# Designing a three-helix minibinder against a tripartite tricarboxylate transporter receptor from Burkholderiales

This site poses a mixed problem. Two target helices offer greasy side chains, which a binder can cover with its own. Around them lie loops and a strand edge with exposed backbone polar groups, along with a few charged side chains. A binder has to bury the first without leaving the second unsatisfied.

The target is a receptor of the tripartite tricarboxylate transporter family, a group of proteins that capture small organic acids for uptake. The structures and the effects on binding alike come from a model that predicts complexes and judges their interfaces; none of them is measured.

Target sequence: MKKTILGASLALASLGAAAETFPSQPMTLIVPYTAGGSSDALARALGKAIAKNTGASIVVENRPGGSTVIGAQALLGKPADGYTVMLTAASFVINPYLLNQLPYDSVKDFQPVAQLATNPHVLVVGPKVPAGDLKAFLAWAREQGDKATFSSFGNGSSGHLGFEMLKKQAGLAMMHVPYKGSAPATMAVLSGEVDATLGDVGVVAPHIQAGKLRALAVAGNARTPALPDVPTFAEAGLPGFESQTWMGLLTRACSA

Starting binder sequence, 89 residues: SELEKLGKYGRKFKKKNPDKFDDYFEQFVELYFIIPDSKNPIEFIEIYIKILKEQKNNGELDDEDFKIFVDFFKDGNEKEVEKILKELQ

Predicted starting complex, target first:
Amino acid sequence: MKKTILGASLALASLGAAAETFPSQPMTLIVPYTAGGSSDALARALGKAIAKNTGASIVVENRPGGSTVIGAQALLGKPADGYTVMLTAASFVINPYLLNQLPYDSVKDFQPVAQLATNPHVLVVGPKVPAGDLKAFLAWAREQGDKATFSSFGNGSSGHLGFEMLKKQAGLAMMHVPYKGSAPATMAVLSGEVDATLGDVGVVAPHIQAGKLRALAVAGNARTPALPDVPTFAEAGLPGFESQTWMGLLTRACSA
Amino acid sequence: SELEKLGKYGRKFKKKNPDKFDDYFEQFVELYFIIPDSKNPIEFIEIYIKILKEQKNNGELDDEDFKIFVDFFKDGNEKEVEKILKELQ
Repeated sequence: MKKTILGASLALASLGAAAETFPSQPMTLIVPYTAGGSSDALARALGKAIAKNTGASIVVENRPGGSTVIGAQALLGKPADGYTVMLTAASFVINPYLLNQLPYDSVKDFQPVAQLATNPHVLVVGPKVPAGDLKAFLAWAREQGDKATFSSFGNGSSGHLGFEMLKKQAGLAMMHVPYKGSAPATMAVLSGEVDATLGDVGVVAPHIQAGKLRALAVAGNARTPALPDVPTFAEAGLPGFESQTWMGLLTRACSA
Repeated sequence: SELEKLGKYGRKFKKKNPDKFDDYFEQFVELYFIIPDSKNPIEFIEIYIKILKEQKNNGELDDEDFKIFVDFFKDGNEKEVEKILKELQ
């Protein structure tokens, strides 16, 4: 629950309360990353959910570059009226300390819209895995030992860490195969090159919805609205497991 | 001030390892924000230090970067991190 991307939250509903009939115009969601990555896919899923809950039309704009700086500048070029928001991650928070010169004030020029505490990962399995639920998967994986494989979107990534935690909690010995990004890690599962991954909802959801990947569990405290039929790990029999990314939403502050 | 130290180190890391900045430092920063808020922060720290040690042993991180990454998790967890390091040798 406390991390439902769209959960209880949040702040876009608060923006609606500030307008005459908010939202009464199309909204723009700036994604400061390249199209097709995990953040972009998640932003598009978030935009669909916001549109469903508010009736607003949501346009996703990718503005990559500069460790989110280019996207942040694009947001500042928009009216401070709540109709443009930007997806952000840890890099935005650290940029005042990482970059010598920012063309904006990260605190004064922006306003938080929603605090998405975490974005949980989803356990998905490939076509050769003979398991229809988490319990069957864990039993199968224990039998396979290090002959079963999992992908991640990078050695040392949050998905790698999350799967290693799953291995520890469930007594698995699955072999890690790192890839350069969420898309190739997901494609490896689709093709059967590896057996499983803990993927970002936005990257895996289209494939699950198309019936090409099987989702066994979501690693959050609540089901994700993008995949309402996929149980949490707790519902599926492994309470206390978590694996996630961090994200937030910003809008332009009305200070100038 | 932890963010200032992280930023200063990030600039140093990028200058030393421009090709690895996106893959290692940015992943580390994400986990630095995630792990303290987890239900099992010490267990995640242990797993991450094991991953970092493997990266060091494979030549993906040098000794200095390994120690610095681990040191960022020591604040508030000094005894637990030292125990983990002892168990890893």

The greasy surface includes the target's V93, I94, Y97 and L98 on one helix and L161 and M165 on another. The target's loop from F153 to S157 and its strand residues Q244 to W246 border it. In the starting design, binder helix 1 lies along the first target helix, helix 3 lies along the second, and helix 2 touches both.

Each variant alters the best design so far, and its edits are kept only if predicted affinity improves.

## E26D + F44Y + Q55M

In the binder, E26 on helix 2 only grazes the target's S67. F44 on helix 3 lies against L161, M165 and E242, and Q55, also on helix 3, hydrogen-bonds to the backbone of N155.

The combination is expected to enhance affinity greatly, and all three edits are carried forward. Y44 keeps its predecessor's contacts and adds a hydrogen bond to the backbone of E242. M55 swaps its hydrogen bond for contact with N155, while D26 has no steady partner. The tyrosine's added hydroxyl probably helps at this half-greasy, half-polar spot, but the three edits are not separated.

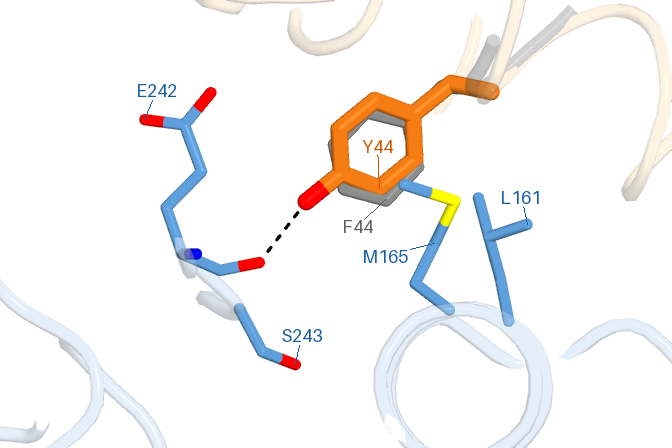
Binder edit F44Y beside target residues L161, M165, E242 and S243, with the old side chain gray, the new one orange and the target blue. These views use one predicted model apiece and draw its polar contacts as dashes; some don't hold up in repeat predictions, and the text doesn't count them.

## E4K + Y44L

Binder E4 on helix 1 rests against the target's Y97. Y44 touches L161, M165 and E242 and hydrogen-bonds to the backbone of E242.

Predicted affinity is about unchanged, so neither edit is kept. K4 still rests against Y97. L44 still covers L161 and M165 but loses E242 altogether. Leucine is greasy enough for the first two residues and has no polar group for the third, which may be why nothing is gained overall.

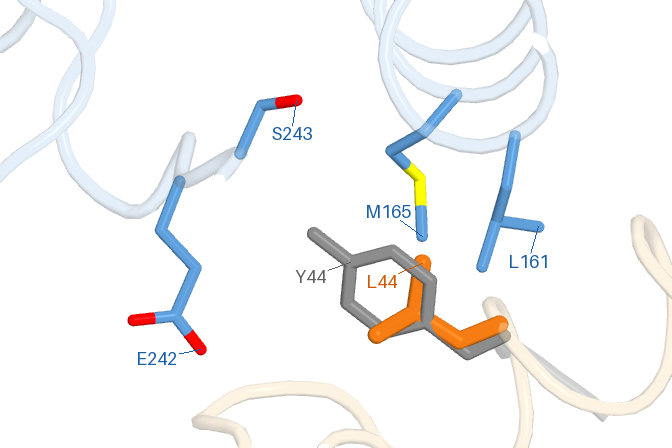
Binder edit Y44L beside target residues L161, M165, E242 and S243.

## Q27Y

Binder Q27, on helix 2, faces the target's loop, where it touches S157 and hydrogen-bonds to the backbone of S158.

This single edit is expected to enhance affinity, and it is carried forward. Y27 hydrogen-bonds to the backbone of F153 and spreads over F153, G154, G156 and S157. A likely reason is that tyrosine brings a broad ring to a loop with little side chain of its own, and still keeps a polar group.

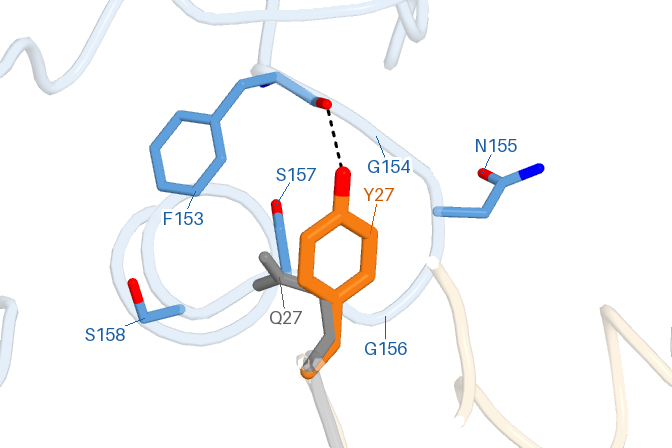
Binder edit Q27Y beside target residues F153, G154, N155, G156, S157 and S158.

## F25I + Y27F

Both positions are on binder helix 2. F25 lies against the target's I94, and Y27 makes the loop contacts just described, including the hydrogen bond to the backbone of F153.

The pair is predicted to reduce affinity sharply, and the best design so far stands. The whole binder shifts: I25 has no steady contact, F27 reaches only N155 and G156, and E30 and L31 lose contacts too. Phenylalanine lacks the hydroxyl that tyrosine uses for hydrogen bonding, which may contribute, though F25I could share the blame.

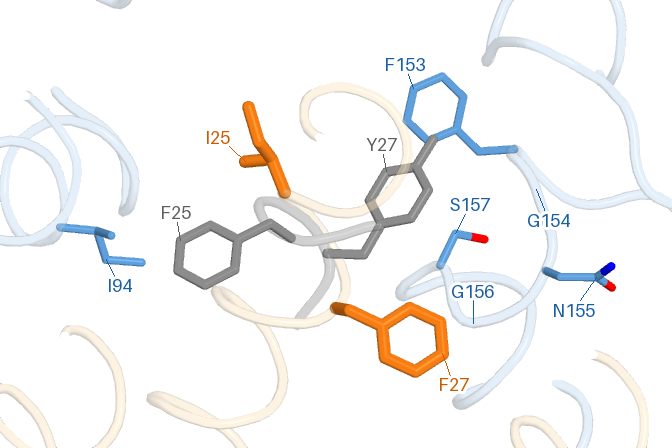
Binder edits Y27F and F25I beside target residues I94, F153, G154, N155, G156 and S157.

## L3V + V29F + E43D

Binder L3 on helix 1 touches the target's Y97, V29 on helix 2 touches I94, and E43 on helix 3 lies against M165 and K168.

Together these edits are expected to weaken binding by a large margin, and none is kept. Yet the edited positions hold their contacts: V3 touches I94 and Y97, F29 touches I94 and L98, and D43 gains a salt bridge with K168. The losses fall elsewhere, as R11 leaves L98 and Y27 gives up its hydrogen bond to F153. The bulkier F29 may push neighbors out of place, but the variant cannot show which edit is responsible.

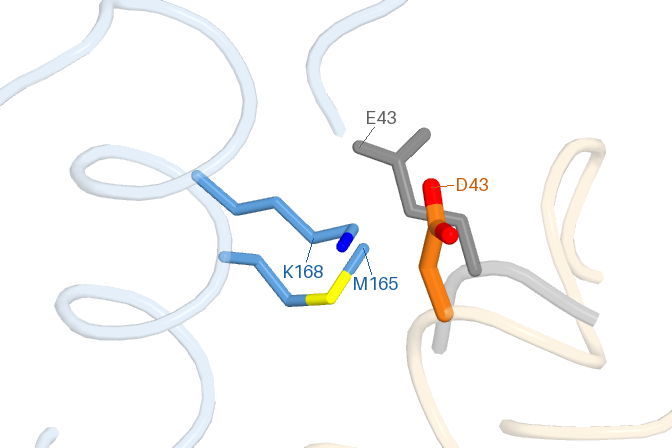
Binder edit E43D beside target residues M165 and K168.

## L31N

Binder L31, in the middle of helix 2, lies against the target's S158 and L161.

Affinity is predicted to fall steeply, and the edit is dropped. The model no longer places the binder with confidence, so there are no new contacts to interpret. Asparagine is polar and a poor partner for L161, which probably explains the loss; no other edit is involved.

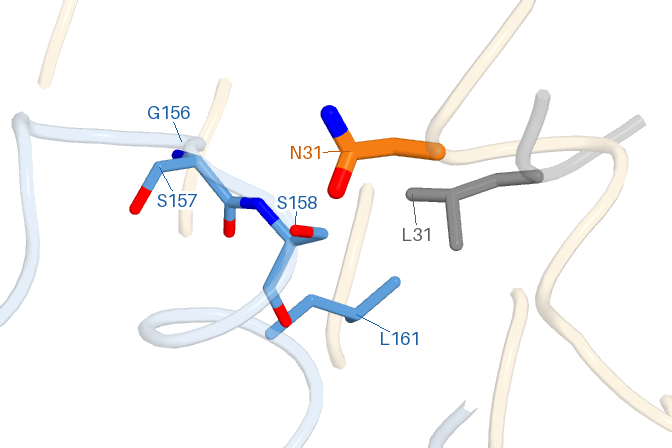
Binder edit L31N beside target residues G156, S157, S158 and L161.

## L6M + Y44H

Binder L6 on helix 1 touches the target's I94. Y44 on helix 3 touches L161, M165 and E242 and hydrogen-bonds to the backbone of E242.

The pair is expected to improve affinity, and both edits are carried forward. M6 still covers I94, while H44 keeps only M165. The contacts do not explain the gain, since the edited positions touch less of the target than before, and the two edits are not told apart.

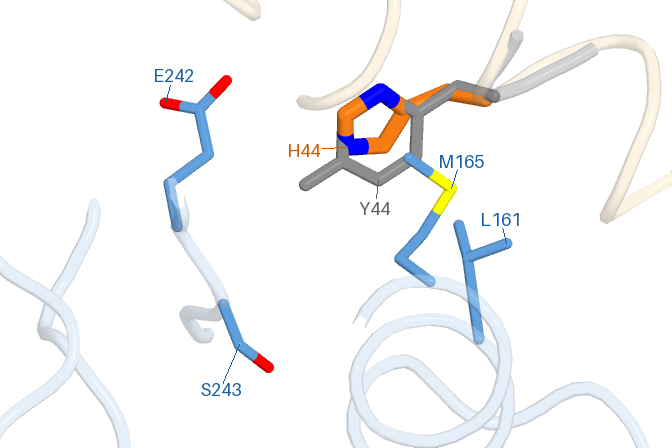
Binder edit Y44H beside target residues L161, M165, E242 and S243.

## G10L

Binder G10, on helix 1, comes only marginally close to the target's L98.

The edit is predicted to cost a great deal of affinity, and glycine stays. L10 comes no closer to L98 than glycine did. L3 picks up I94, and E30 no longer rests against W246. These small changes do not account for so large a drop. Leucine's bulk may be hard to fit here, but that is only a guess.

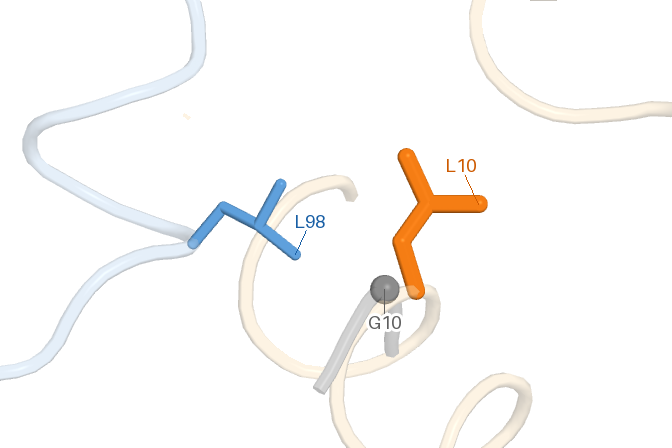
Binder edit G10L beside target residue L98.

## E4K + H44S

Binder E4 rests against the target's Y97, and H44 against M165.

A large loss of affinity is expected, and the best design so far is unchanged. K4 keeps Y97, but S44 hardly reaches M165, and the backbone of K39 loses its hydrogen bond to E242. Serine is small and polar, so it probably offers M165 too little. E4K was also present when Y44L left the prediction level, which points toward S44 without proving it.

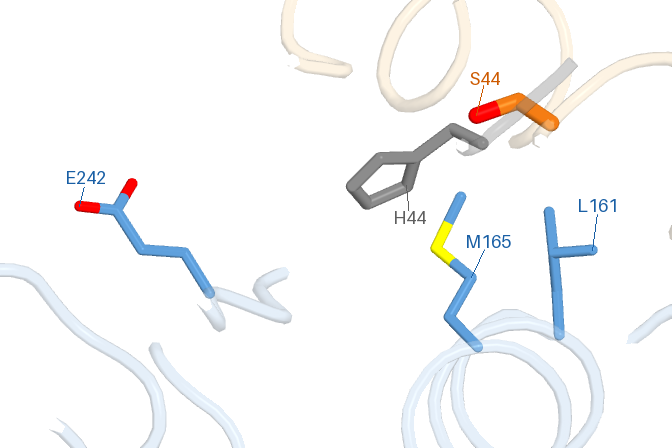
Binder edit H44S beside target residues L161, M165 and E242.

## Y24F

Binder Y24, on helix 2, sits at the margin of the interface, just within reach of the target's N155.

This edit alone is expected to reduce affinity, and it is not kept. F24 moves against G156, and the neighboring Y27 swaps its hydrogen bond to F153 and its contacts with G154 and G156 for S158 and L161. Y48 gains a hydrogen bond to the backbone of G156. Removing one hydroxyl seems to disturb Y27, and that is the likelier source of the loss.

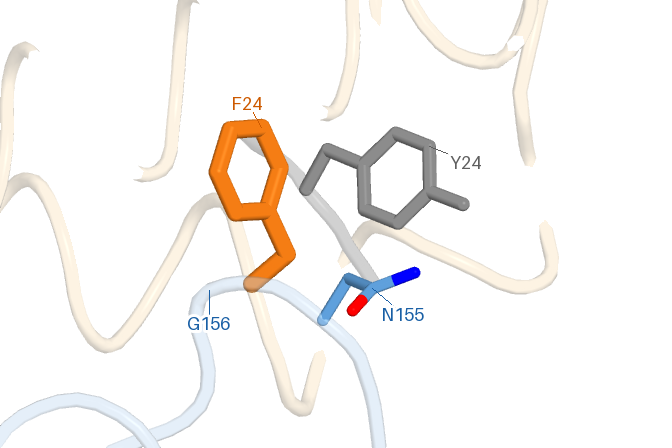
Binder edit Y24F beside target residues N155 and G156.

## M6V + D37E + I47N

Binder M6 touches the target's I94, and D37, near the end of helix 2, has no steady contact. I47 on helix 3 covers L161, E164, M165 and K168.

Predicted affinity drops severely, and all three edits are dropped. With no dependable placement of the binder, new contacts cannot be read. Putting polar asparagine against L161 and M165 is a plausible cause, though the other edits are not ruled out.

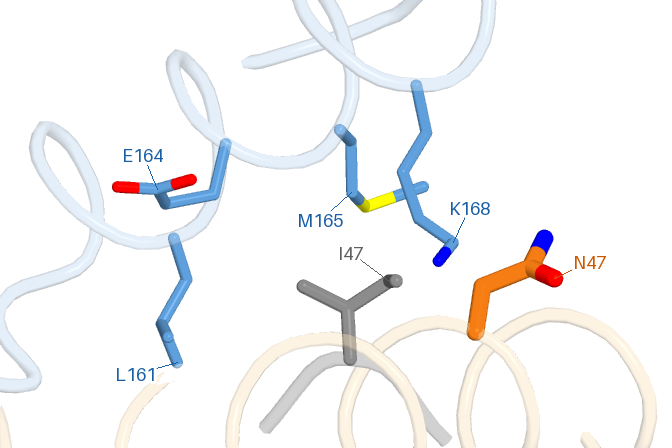
Binder edit I47N beside target residues L161, E164, M165 and K168.

## E30V

Binder E30, on helix 2, hydrogen-bonds to the backbone of the target's W246 and also rests against that residue.

The edit is predicted to be heavily damaging to affinity, so glutamate remains. The model loses confidence in where the binder sits. Valine's side chain cannot form hydrogen bonds, so the link to W246 is probably what is missed.

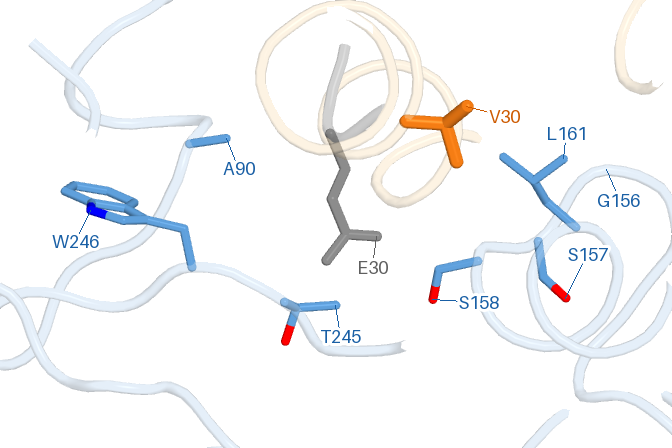
Binder edit E30V beside target residues A90, G156, S157, S158, L161, T245 and W246.

## R11L + N40K

Binder R11, on helix 1, hydrogen-bonds to the backbone of the target's Y97 and L98 and to N100, and it lies against L98. N40, in a loop, just grazes E242.

The pair is expected to reduce affinity greatly, and neither edit is kept. No reliable arrangement of the complex emerges. Leucine could still cover L98 but cannot replace arginine's hydrogen bonds, a likely reason for the loss, although N40K was changed at the same time.

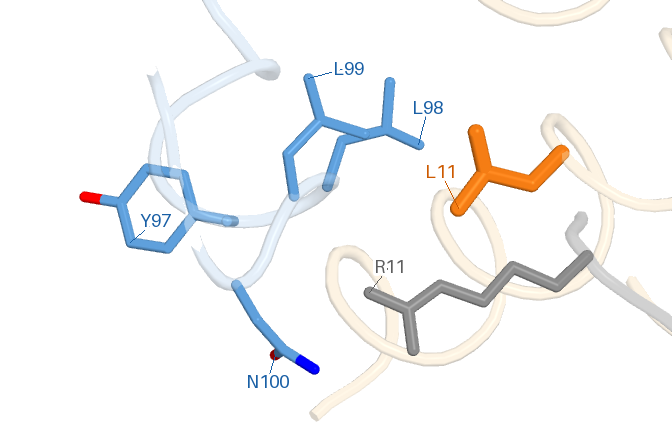
Binder edit R11L beside target residues Y97, L98, L99 and N100.

## Y27E + E60K

Binder Y27 hydrogen-bonds to the backbone of the target's F153 and covers G154, G156 and S157. E60, in a loop, hydrogen-bonds to N155.

Affinity is predicted to be far lower, and both edits are rejected. The binder's position becomes uncertain. Glutamate has no ring to lay over the loop and brings a charge, which may explain part of the loss; E60K may explain some as well.

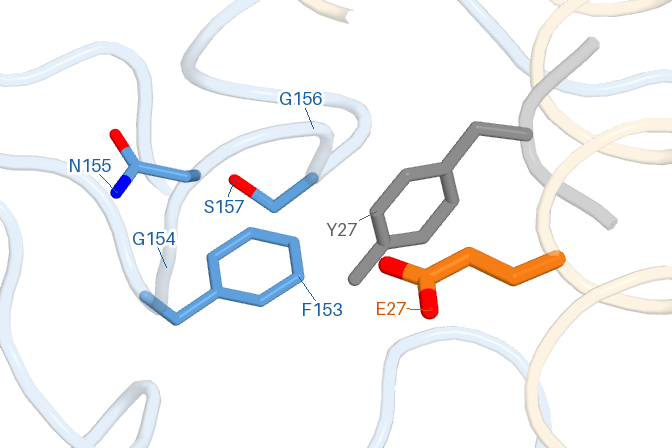
Binder edit Y27E beside target residues F153, G154, N155, G156 and S157.

## I34V + H44I

Binder I34, on helix 2, lies against the target's Q244, T245 and W246. H44 touches M165.

The model expects a marked loss of affinity, and the best design so far holds. V34 keeps only W246, and E30 loses both its hydrogen bond and its contact there. I44 actually gains L161 beside M165. Valine is smaller than isoleucine, so it probably covers too little of the strand, but the edits are not separated.

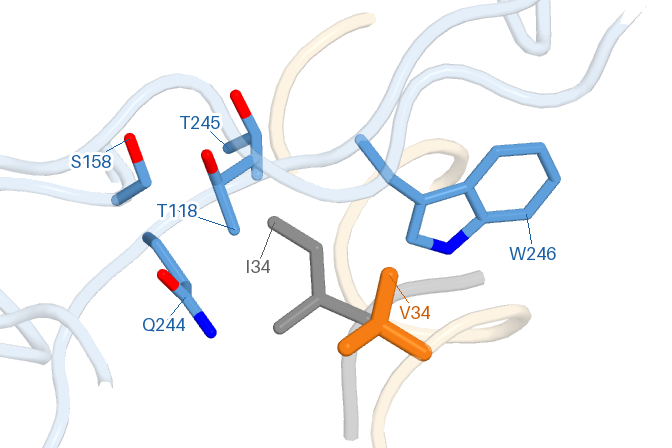
Binder edit I34V beside target residues T118, S158, Q244, T245 and W246.

## E4K + Y27K

Binder E4 rests against the target's Y97, and Y27 holds the loop as before.

The pair is predicted to reduce affinity strongly, and neither edit is kept. K4 keeps Y97. K27 hydrogen-bonds to the backbone of N155 but touches only G156 besides, and E30 loses W246 entirely. Lysine has a polar group but no ring, so a hydrogen bond alone may not be enough here.

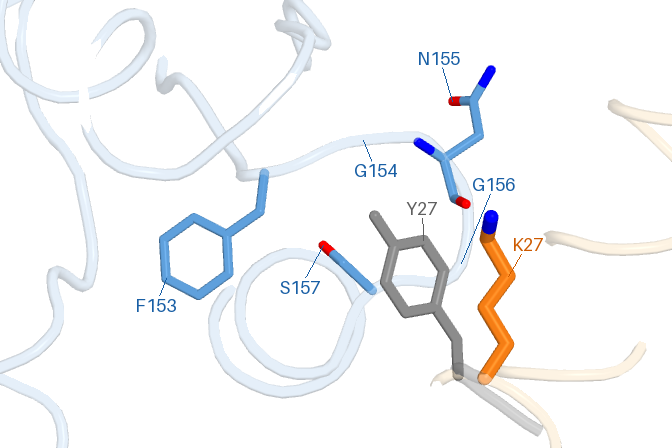
Binder edit Y27K beside target residues F153, G154, N155, G156 and S157.

## The best design overall

The best design overall carries L6M, E26D, Q27Y, F44H and Q55M, and its predicted affinity is far above that of the starting design.

Final binder sequence: SELEKMGKYGRKFKKKNPDKFDDYFDYFVELYFIIPDSKNPIEHIEIYIKILKEMKNNGELDDEDFKIFVDFFKDGNEKEVEKILKELQ

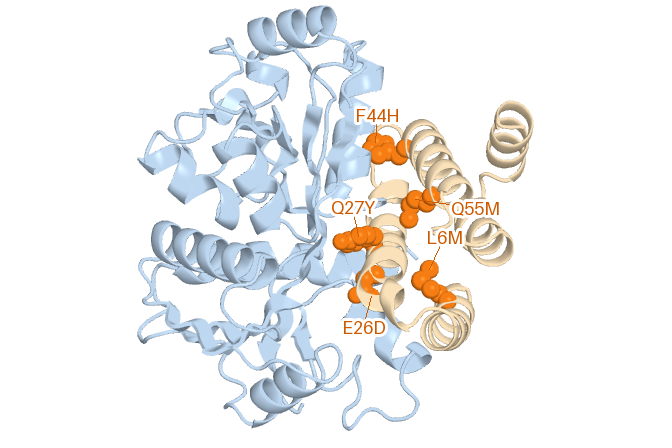
The whole final complex, target pale blue and binder pale orange, with the side chains that differ from the starting design as orange spheres.

## What this target wants from a binder

The predictions favor a greasy core with polar anchors around it. Facing the target's L161, binder position 31 needs a greasy side chain: L31N alone is heavily penalized. I47 probably plays the same role against L161 and M165, though its test included other edits. Against I94, leucine and methionine both serve at position 6.

Facing the target's loop from F153 to S157, the predictions favor tyrosine at binder position 27. It beats glutamine in a clean comparison, while phenylalanine, glutamate and lysine all appear in much weaker variants, each alongside another edit. Y24 is best left alone, apparently because it helps keep Y27 in place.

Among the polar anchors, E30 at the backbone of W246 has the clearest support. R11, at the end of the target's first helix, looks similarly important, but was tested only with N40K. I34 beside them seems to need its full size.

Binder position 44, near M165 and E242, is harder to read. Tyrosine and histidine appear in improved designs and leucine in a level one, while serine and isoleucine appear in much weaker ones, always with other edits. Aromatic side chains with a polar group are the safer choice.

The predictions advise against polar replacements in the greasy core, loss of the hydrogen-bonding side chain at E30, and added bulk at G10, even where the contacts do not show why.